# Tuning a minibinder against gamma-glutamylcyclotransferase

The starting design was a 66-residue minibinder with two helices, set against gamma-glutamylcyclotransferase from Cerasicoccus.

Target sequence: MLLHAMSSKSQPRVFVYGTLKPGGYYWHRFCEGRVSNILKAKVKGSLFALPLGYPALVTGDGWVQGYLLTLYDEAVLAGFDMLEDYDPDRCSSENEYERVEVSVYFEDGQAAGSAWAYVMELDRVNQQQGVIIANGDWDVDDPDTLPSLC

Starting binder: MNKPDMTPEQRREYLIRRLIYSIVILRKFLQFQRKSGEAMDSEDLNFVEDRLDEIEELLEELAEEQ

A model of the two together, with the target as the first chain:
Amino acid sequence: MLLHAMSSKSQPRVFVYGTLKPGGYYWHRFCEGRVSNILKAKVKGSLFALPLGYPALVTGDGWVQGYLLTLYDEAVLAGFDMLEDYDPDRCSSENEYERVEVSVYFEDGQAAGSAWAYVMELDRVNQQQGVIIANGDWDVDDPDTLPSLC
Amino acid sequence: MNKPDMTPEQRREYLIRRLIYSIVILRKFLQFQRKSGEAMDSEDLNFVEDRLDEIEELLEELAEEQ
């Protein structure tokens, strides 16, 4: 007996690798109490440190470490969009990040399905003179994940 | 903590990068608040004050390196 007026209610999944991950600056305001599941995970791609200190994911070869979040609802995802200044209705050149679907993997490499991620085009990373983070794991407290000013 | 010791110049550069990053974090939060159109509550004000406290601490550390 399954009687639901909202049977299509979705819990979106987002892969986070920067300020929105557990322990990140925005975790408590945007994620804590708003997610139903948190798993360590990885995606295919490269991670760059941008001159202002925050990271950018570029899809491709390689591995980027982070977390797979299951959000309670679409309102939480809309909050992420506002924080990342992503608007699907404007020209992509006006968005710093684009929200795209990516394949997610567990730490052991098994497929974990699809999730949203905020990515940056490689050309945009290069225009900002982004620096590769070789181990694919961003940590604001690690000097090796912040770019050199000189 | 597994971070290697930094030279004085490397530490100064690291502190400046952390300052820039802390300011960017605060700026993006305020931009979010403007877009949301909602009034800031005490949790939001605590976030702002925590970032300012962090900036002040980093500035104090940087001044000690002079």

Helix 1 ran the length of the site. Its early turns lay against the target's C-terminal tail, its middle placed Y21 among the target's Y25, Y54 and W138, and its far end rested F32 on the target's F30, M82 and L83. Helix 2 ran alongside, reaching the target's Y25, Y26 and R29.

Each step made one mutation in the baseline, meaning the best design so far. All the structures and changes in binding described here were predicted by computation, not measured.

## Helix 2 and the far end of helix 1

The first step, R51E, reversed the charge of a helix 2 arginine that lay against the target's Y25. With this mutation applied, predicted binding went down sharply, and the starting design remained the baseline.

The mutant could not be placed on the target with any confidence, so there were no new contacts to inspect. Arginine can lay its flat, positive end over an aromatic ring, and the shorter, negative glutamate may have been a poor substitute.

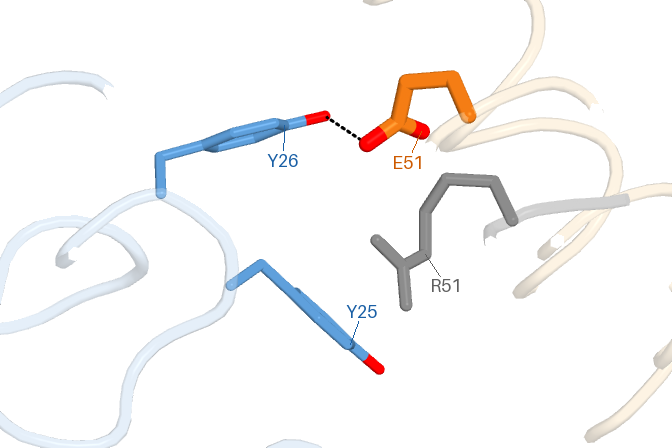
R51E near the target's Y25 and Y26, with the old side chain in gray, the new one in orange and target residues in blue. Throughout, dashed lines are the polar contacts of just the one model drawn; the text goes by what most predictions agree on, which may be fewer bonds.

Q33M replaced a helix 1 glutamine that only grazed the target's R29. Against this target, the mutation made for a better predicted binder, and it became part of the baseline.

Methionine made equally little contact with that arginine, while far away the binder's K3 gained a salt bridge to the target's D142. Methionine is comfortable in helices, which may have helped, but the local contacts did not explain the gain.

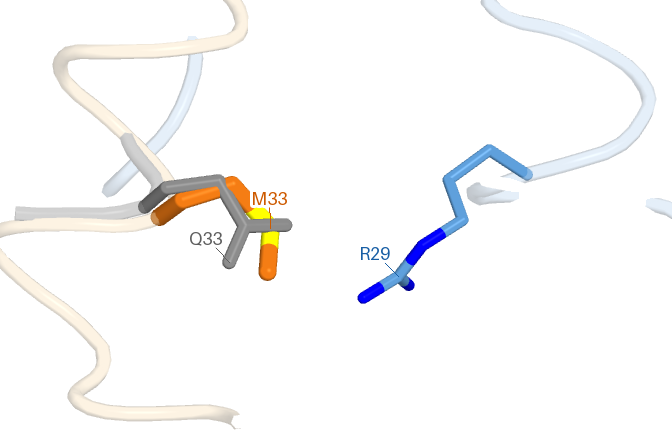
Q33M beside the target's R29.

One turn along, S36K put a long, positive side chain where serine had rested on the target's M82. Following this mutation, the modelled complex was about as stable as before, so the baseline kept serine.

The lysine sat near the like charge of the target's R29. Elsewhere, the binder's E43 gained a salt bridge to the target's R34, while its K3 lost those to the target's D142 and D144. The gains and losses may have roughly cancelled.

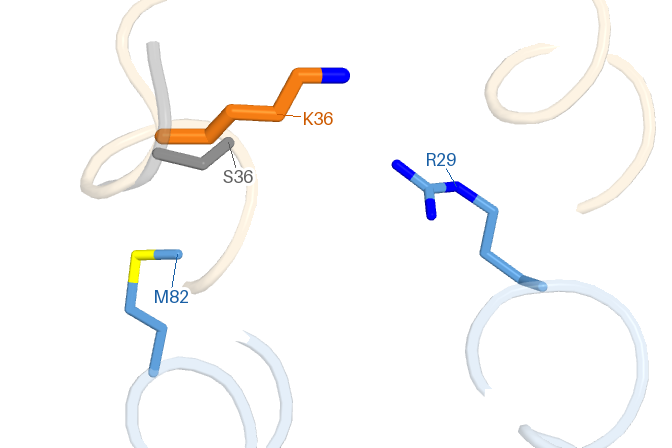
S36K with the target's R29 and M82.

## Around the rim of the interface

E13Q removed the charge from a binder glutamate that lay against the target's L149 and hydrogen-bonded to its backbone. For this binder, the mutation was essentially neutral in predicted binding, and it was not kept.

Glutamine only brushed that leucine, but the binder's I20 came into contact with it. The original hydrogen bond seemed either to be worth little or to be easily compensated.

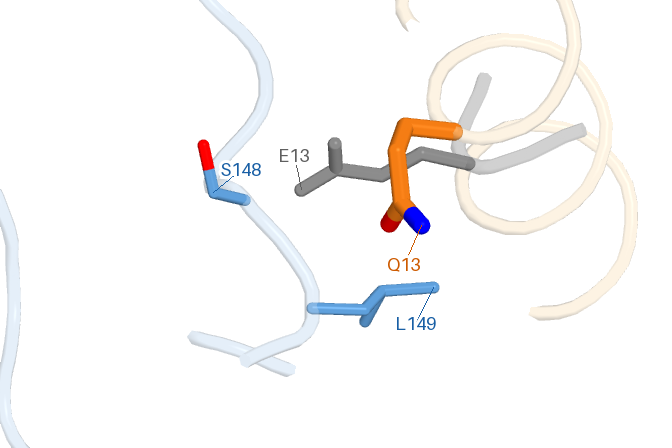
E13Q beside the target's S148 and L149.

R51F exchanged the binder arginine lying on the target's Y25 for an aromatic ring. In predicted binding, this was a regression from the baseline, and arginine stayed.

Phenylalanine still touched the tyrosine, although the binder's E13 lost its hydrogen bond to the backbone of the target's L149. Taken with R51E, this suggested that contact alone was not enough here, and that arginine's positive charge or reach mattered.

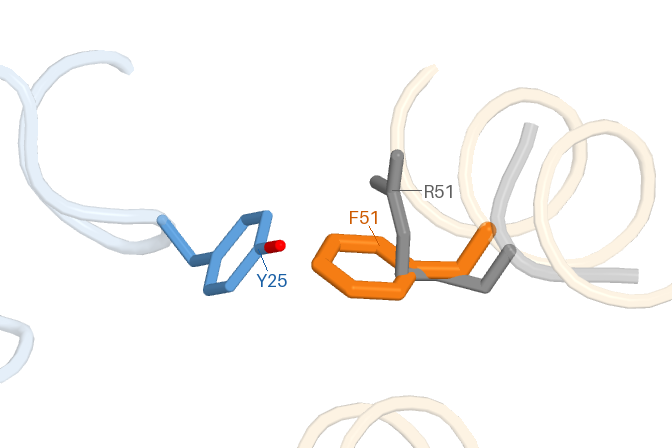
R51F against the target's Y25.

N2S changed a residue in the binder's N-terminal loop that had no lasting contact with the target. Applied to this binder, it was predicted to be neutral for binding and was left behind.

Serine found no steady partner either. The binder's M6 slipped off the target's P143 at no apparent cost, suggesting that this loop contributed little.

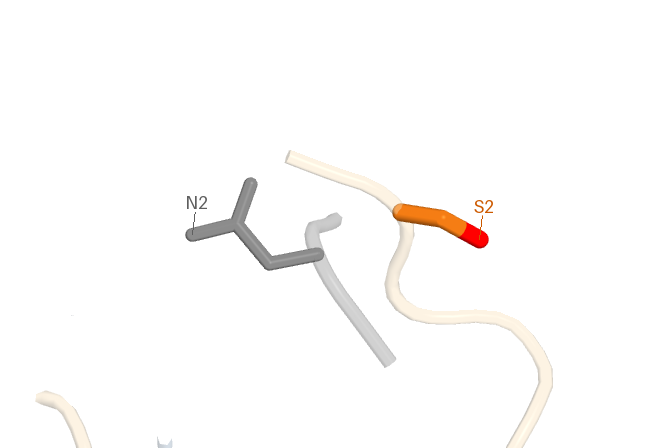
N2S, with the old binder laid onto the new pose and no target residue near enough to draw.

E38R reversed the charge of a glutamate in the loop between the binder's helices, where it formed a salt bridge with the target's R29. Once the mutation was made, computed binding went down, so the baseline held.

The new arginine sat close to the target's arginine, and the binder's I20 also lost contact with the target's L52. Turning an attraction into a repulsion was the likeliest cause of the decline.

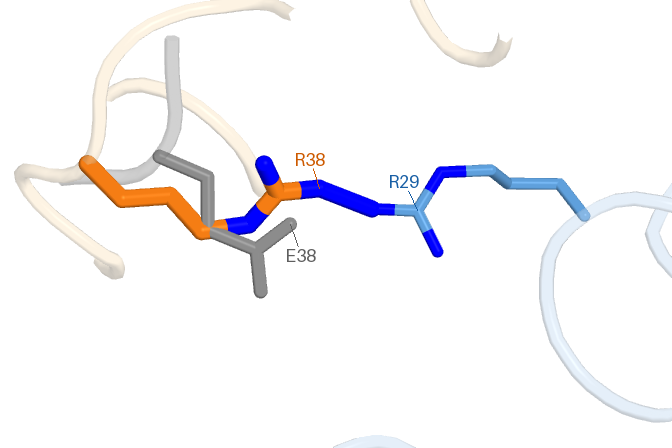
E38R next to the target's R29.

## The hydrophobic face of helix 1

F29H put a smaller, more polar ring in place of a binder phenylalanine that leaned on the target's R29 and F30. The mutation made for a far worse predicted binder and was dropped.

Histidine touched the target's Y26 instead, and the disturbance spread along the helix. The binder's R18 lost its hydrogen bond to the target's Y25, and the binder's I20 and F32 came away from the target's L52 and L83, respectively. The phenylalanine probably helped to seat the whole helix.

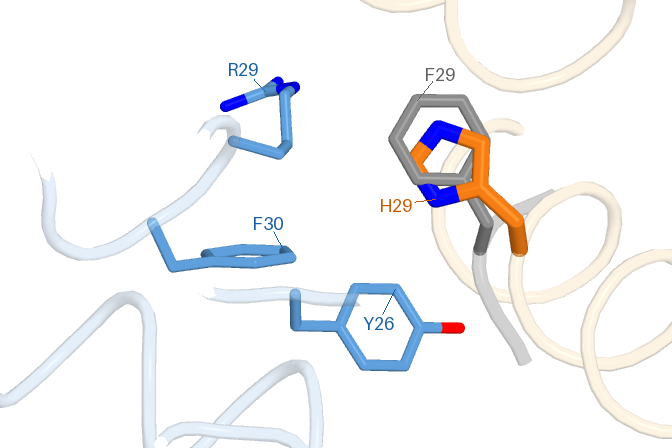
F29H among the target's Y26, R29 and F30.

I25V trimmed a carbon from a binder isoleucine that nestled against the target's Y25 and Y26, with a backbone hydrogen bond to the latter. Afterward, the complex was predicted to be about equally stable, and the baseline retained isoleucine.

Valine preserved all of those contacts. Both side chains are hydrophobic and branch close to the backbone, which probably made them interchangeable here.

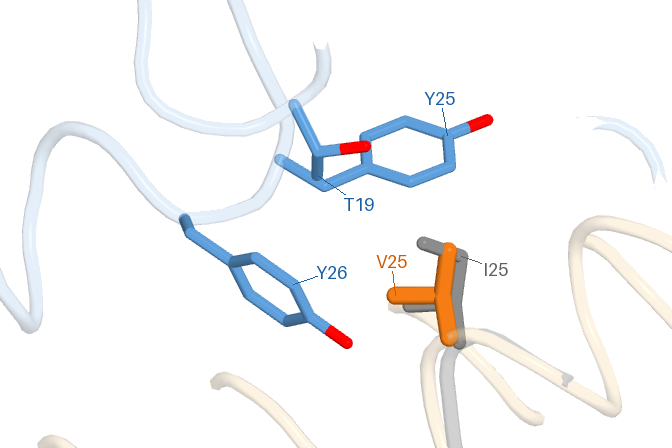
I25V with the target's T19, Y25 and Y26.

Y21F removed the hydroxyl from the binder tyrosine lodged among the target's Y25, G53, Y54, W138 and V140. For this binder, the mutation helped predicted binding, and it joined Q33M in the baseline.

Phenylalanine kept the same neighbors and also touched the target's T19. Burying a hydroxyl is costly unless it finds a good hydrogen bond, so this largely hydrophobic pocket may have preferred a plain ring. The gain came even though the binder's K3 lost its salt bridges to the target's D142 and D144.

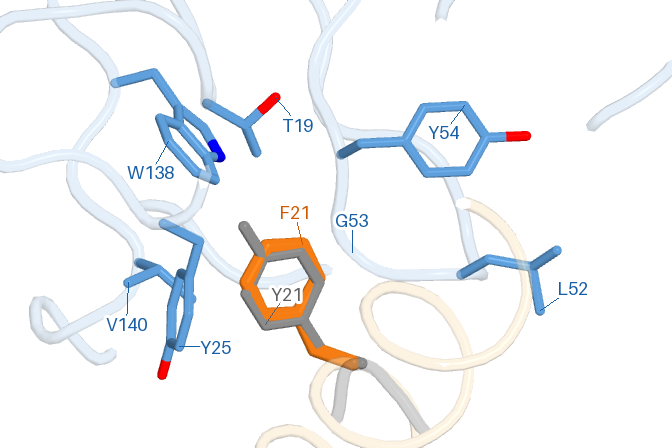
Y21F among the target's T19, Y25, L52, G53, Y54, W138 and V140.

F32Y added a hydroxyl to the binder ring resting on the target's F30, G79, M82 and L83. The prediction showed no real change from the baseline, which kept phenylalanine.

Tyrosine covered the same patch, while the binder's K28 switched its salt bridge from the target's E84 to E96. The ring apparently did the work, with enough room at its tip for a hydroxyl.

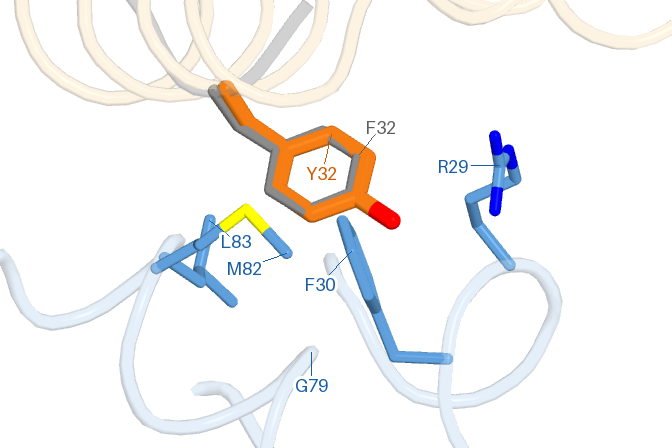
F32Y with the target's R29, F30, G79, M82 and L83.

## Between the target's tail and the central pocket

Y14A stripped the ring from a binder tyrosine that lay on P143 and L146 in the target's tail. Applied to this binder, the mutation was predicted to be about neutral, and it was not carried forward.

Alanine made no steady contact, and the binder's R17 lost a hydrogen bond to the backbone of the target's P143. Despite its size, the tyrosine seemed to have added little. A side chain can touch the target without doing much to hold it.

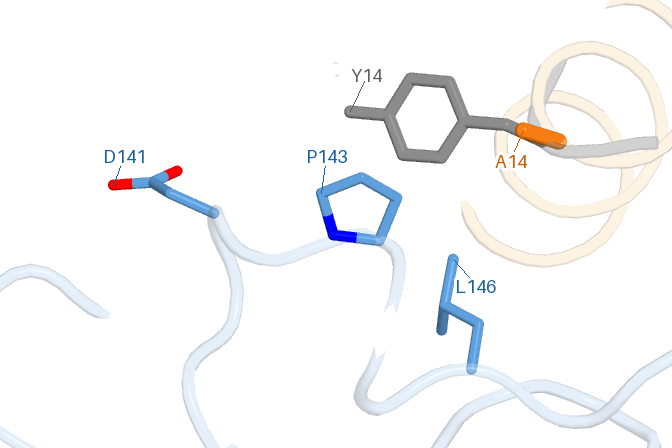
Y14A near the target's D141, P143 and L146.

R18K replaced a binder arginine that formed a salt bridge with the target's D141, hydrogen-bonded to its Y25 and touched its V140 and L146. With lysine in place, predicted binding stayed roughly flat, and the baseline was unchanged.

Lysine kept the salt bridge and the leucine contact but gave up the others. A positive charge on a long side chain may have been all this position needed, though no uncharged residue was tried.

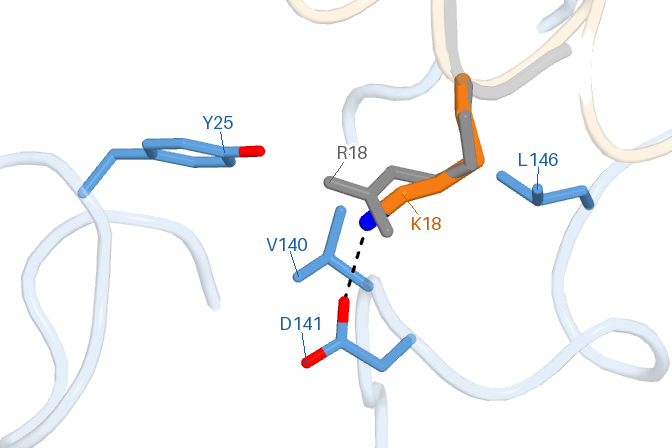
R18K with the target's Y25, V140, D141 and L146.

V24A shrank a valine in the middle of helix 1 that sat against the target's L52 and Y54. Against this target, it made for a better binder in the prediction, and the baseline now carried Q33M, Y21F and V24A.

Alanine still touched both residues, and the binder's backbone at A24 and I25 now hydrogen-bonded to the target's Y54. The binder's K28 also settled onto the target's Y26 and L83, although its F21 and F29 lost touch with the target's T19 and F30, respectively. Valine had probably acted as a spacer, keeping the target's Y54 from the helix backbone. Alanine's stronger preference for helices may have contributed too.

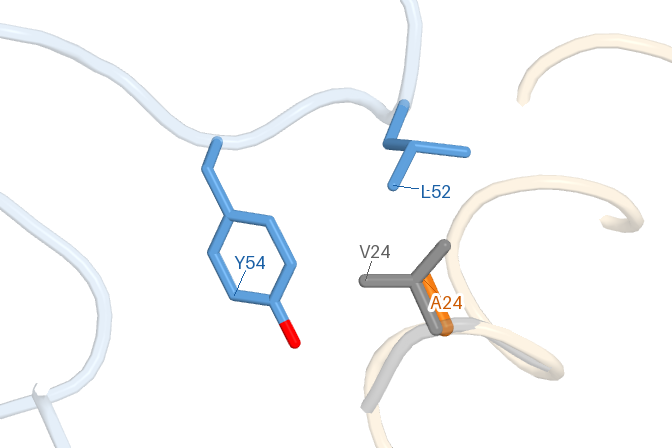
V24A against the target's L52 and Y54.

## The N-terminal loop and the length of helix 1

K3I put a hydrophobic residue in the binder's N-terminal loop, replacing a lysine that by then had no steady partner on the target. Following the mutation, the computed stability of the complex was about the same, and lysine stayed.

Isoleucine only skimmed the target's D141 and P143. Further along the binder, hydrogen bonds to the target were both gained and lost. As with N2S, the loop seemed to have little influence.

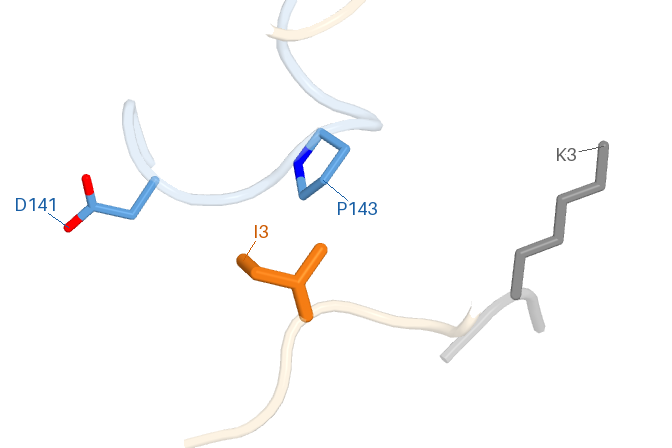
K3I near the target's D141 and P143, with the old binder laid onto the new pose.

F32Y came up again, now in a baseline containing V24A, where the phenylalanine touched the target's F30, M82 and L83. For this binder too, the mutation was neutral in predicted binding and was not adopted.

Tyrosine kept those contacts, though the backbone of the binder's I25 lost its hydrogen bond to the target's Y54. The same outcome in both backgrounds strengthened the case that this patch accepted either ring.

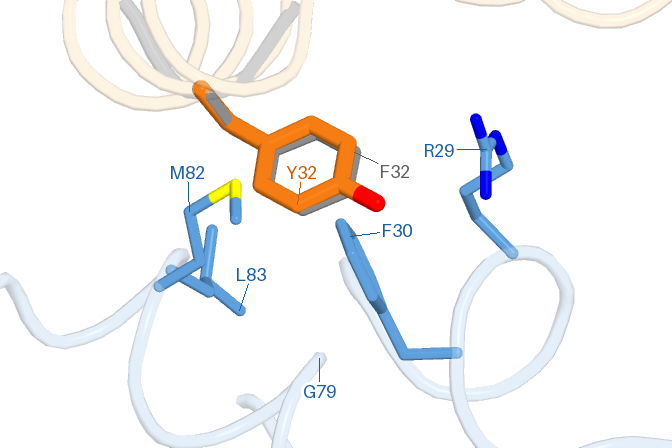
F32Y beside the target's R29, F30, G79, M82 and L83.

L19I moved the branch point of a helix 1 side chain that had no sustained contact with the target. The predicted result was level with the baseline, so leucine remained.

Isoleucine did not engage the target either, and the other contacts were unchanged. A conservative swap away from the binding face presumably gave the target little to respond to.

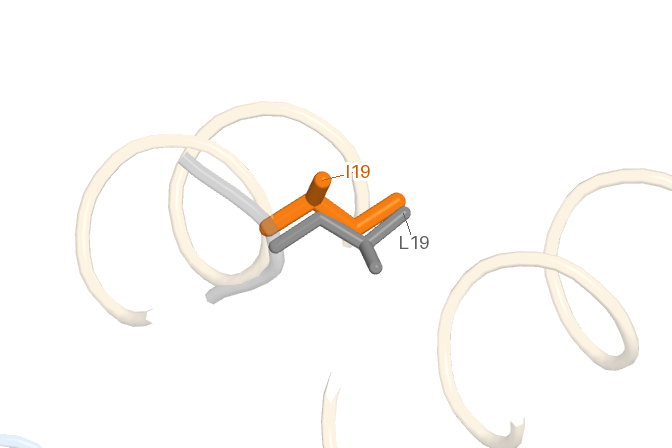
L19I, with no target residue close enough to be drawn.

S22W placed the largest side chain where a small binder serine had just reached the target's Y25. Applied to this binder, it was predicted to be detrimental to binding and was set aside.

Tryptophan did press against the target's Y25, but that tyrosine lost its hydrogen bond with the binder's R18 and its contact with the binder's I25. The binder's Y14 also left the target's L146. Despite some new contacts elsewhere, the bulky ring probably displaced more useful interactions than it supplied.

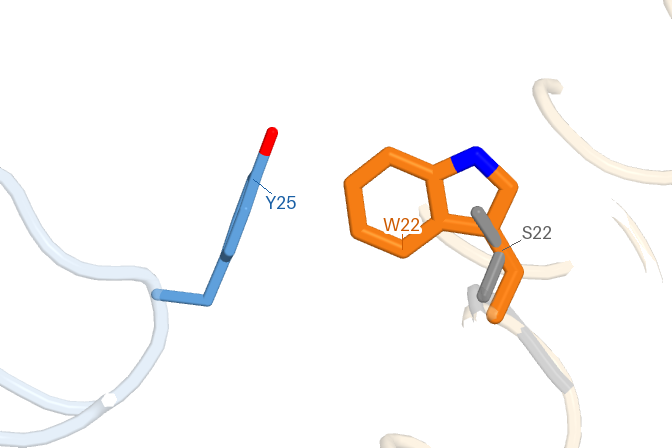
S22W against the target's Y25.

F32L substituted a smaller, nonaromatic side chain for the binder ring on the target's F30, M82 and L83. With this mutation applied, predicted binding went down, and the baseline kept phenylalanine.

Leucine reached the same residues, but the middle of the helix changed its hold. The target's Y54 lost its packing with the binder's A24 and its hydrogen bond to the backbone of the binder's I25, while the binder's K28 left the target's Y26. Tyrosine had lost that same hydrogen bond without penalty, so the size and flat surface of an aromatic ring were more likely what mattered.

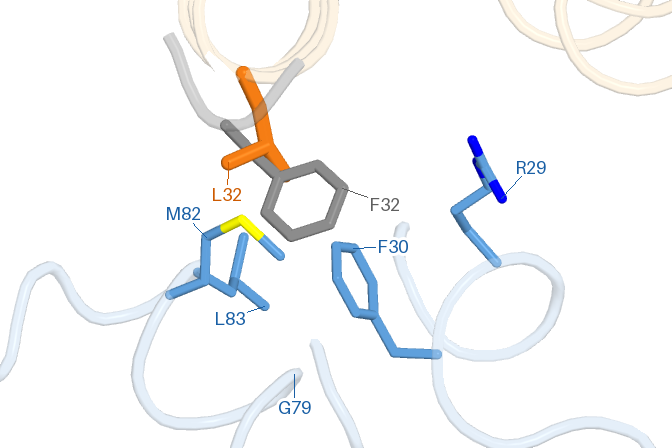
F32L with the target's R29, F30, G79, M82 and L83.

## The interface as a whole

The best design combined Q33M, Y21F and V24A. It was predicted to bind far better than the starting design, and its interface was modelled with confidence.

Final binder: MNKPDMTPEQRREYLIRRLIFSIAILRKFLQFMRKSGEAMDSEDLNFVEDRLDEIEELLEELAEEQ

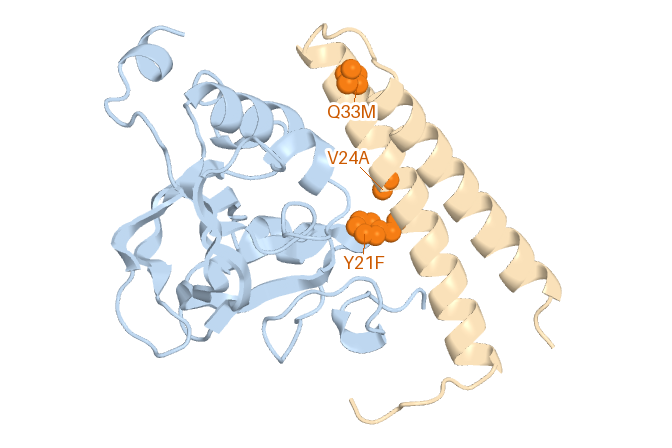
The whole final complex, with the target in pale blue, the binder in pale orange and the side chains that differ from the start as orange spheres.

For this target, the predictions favored a helix with a closely fitted hydrophobic face. On the binder, that meant phenylalanine over tyrosine at position 21, in the pocket around the target's Y54 and W138, and phenylalanine over histidine at 29. Position 32 did best with an aromatic ring, either phenylalanine or tyrosine. Between those rings, the predictions preferred smaller residues: alanine at 24, serine over tryptophan at 22, and either isoleucine or valine at 25. Methionine was favored at 33, for reasons the contacts left unclear.

Around that face, the predictions favored the binder's R51 against the target's Y25 and its E38 opposite the target's R29, and accepted arginine or lysine at binder position 18, beside the target's D141. The binder's N-terminal loop and positions 13, 14, 19 and 36 were indifferent to the mutations tried. The changes to avoid, by these predictions, were a positive charge at 38, glutamate or phenylalanine at 51, a bulky ring at 22, a small polar ring at 29 and the loss of the ring at 32.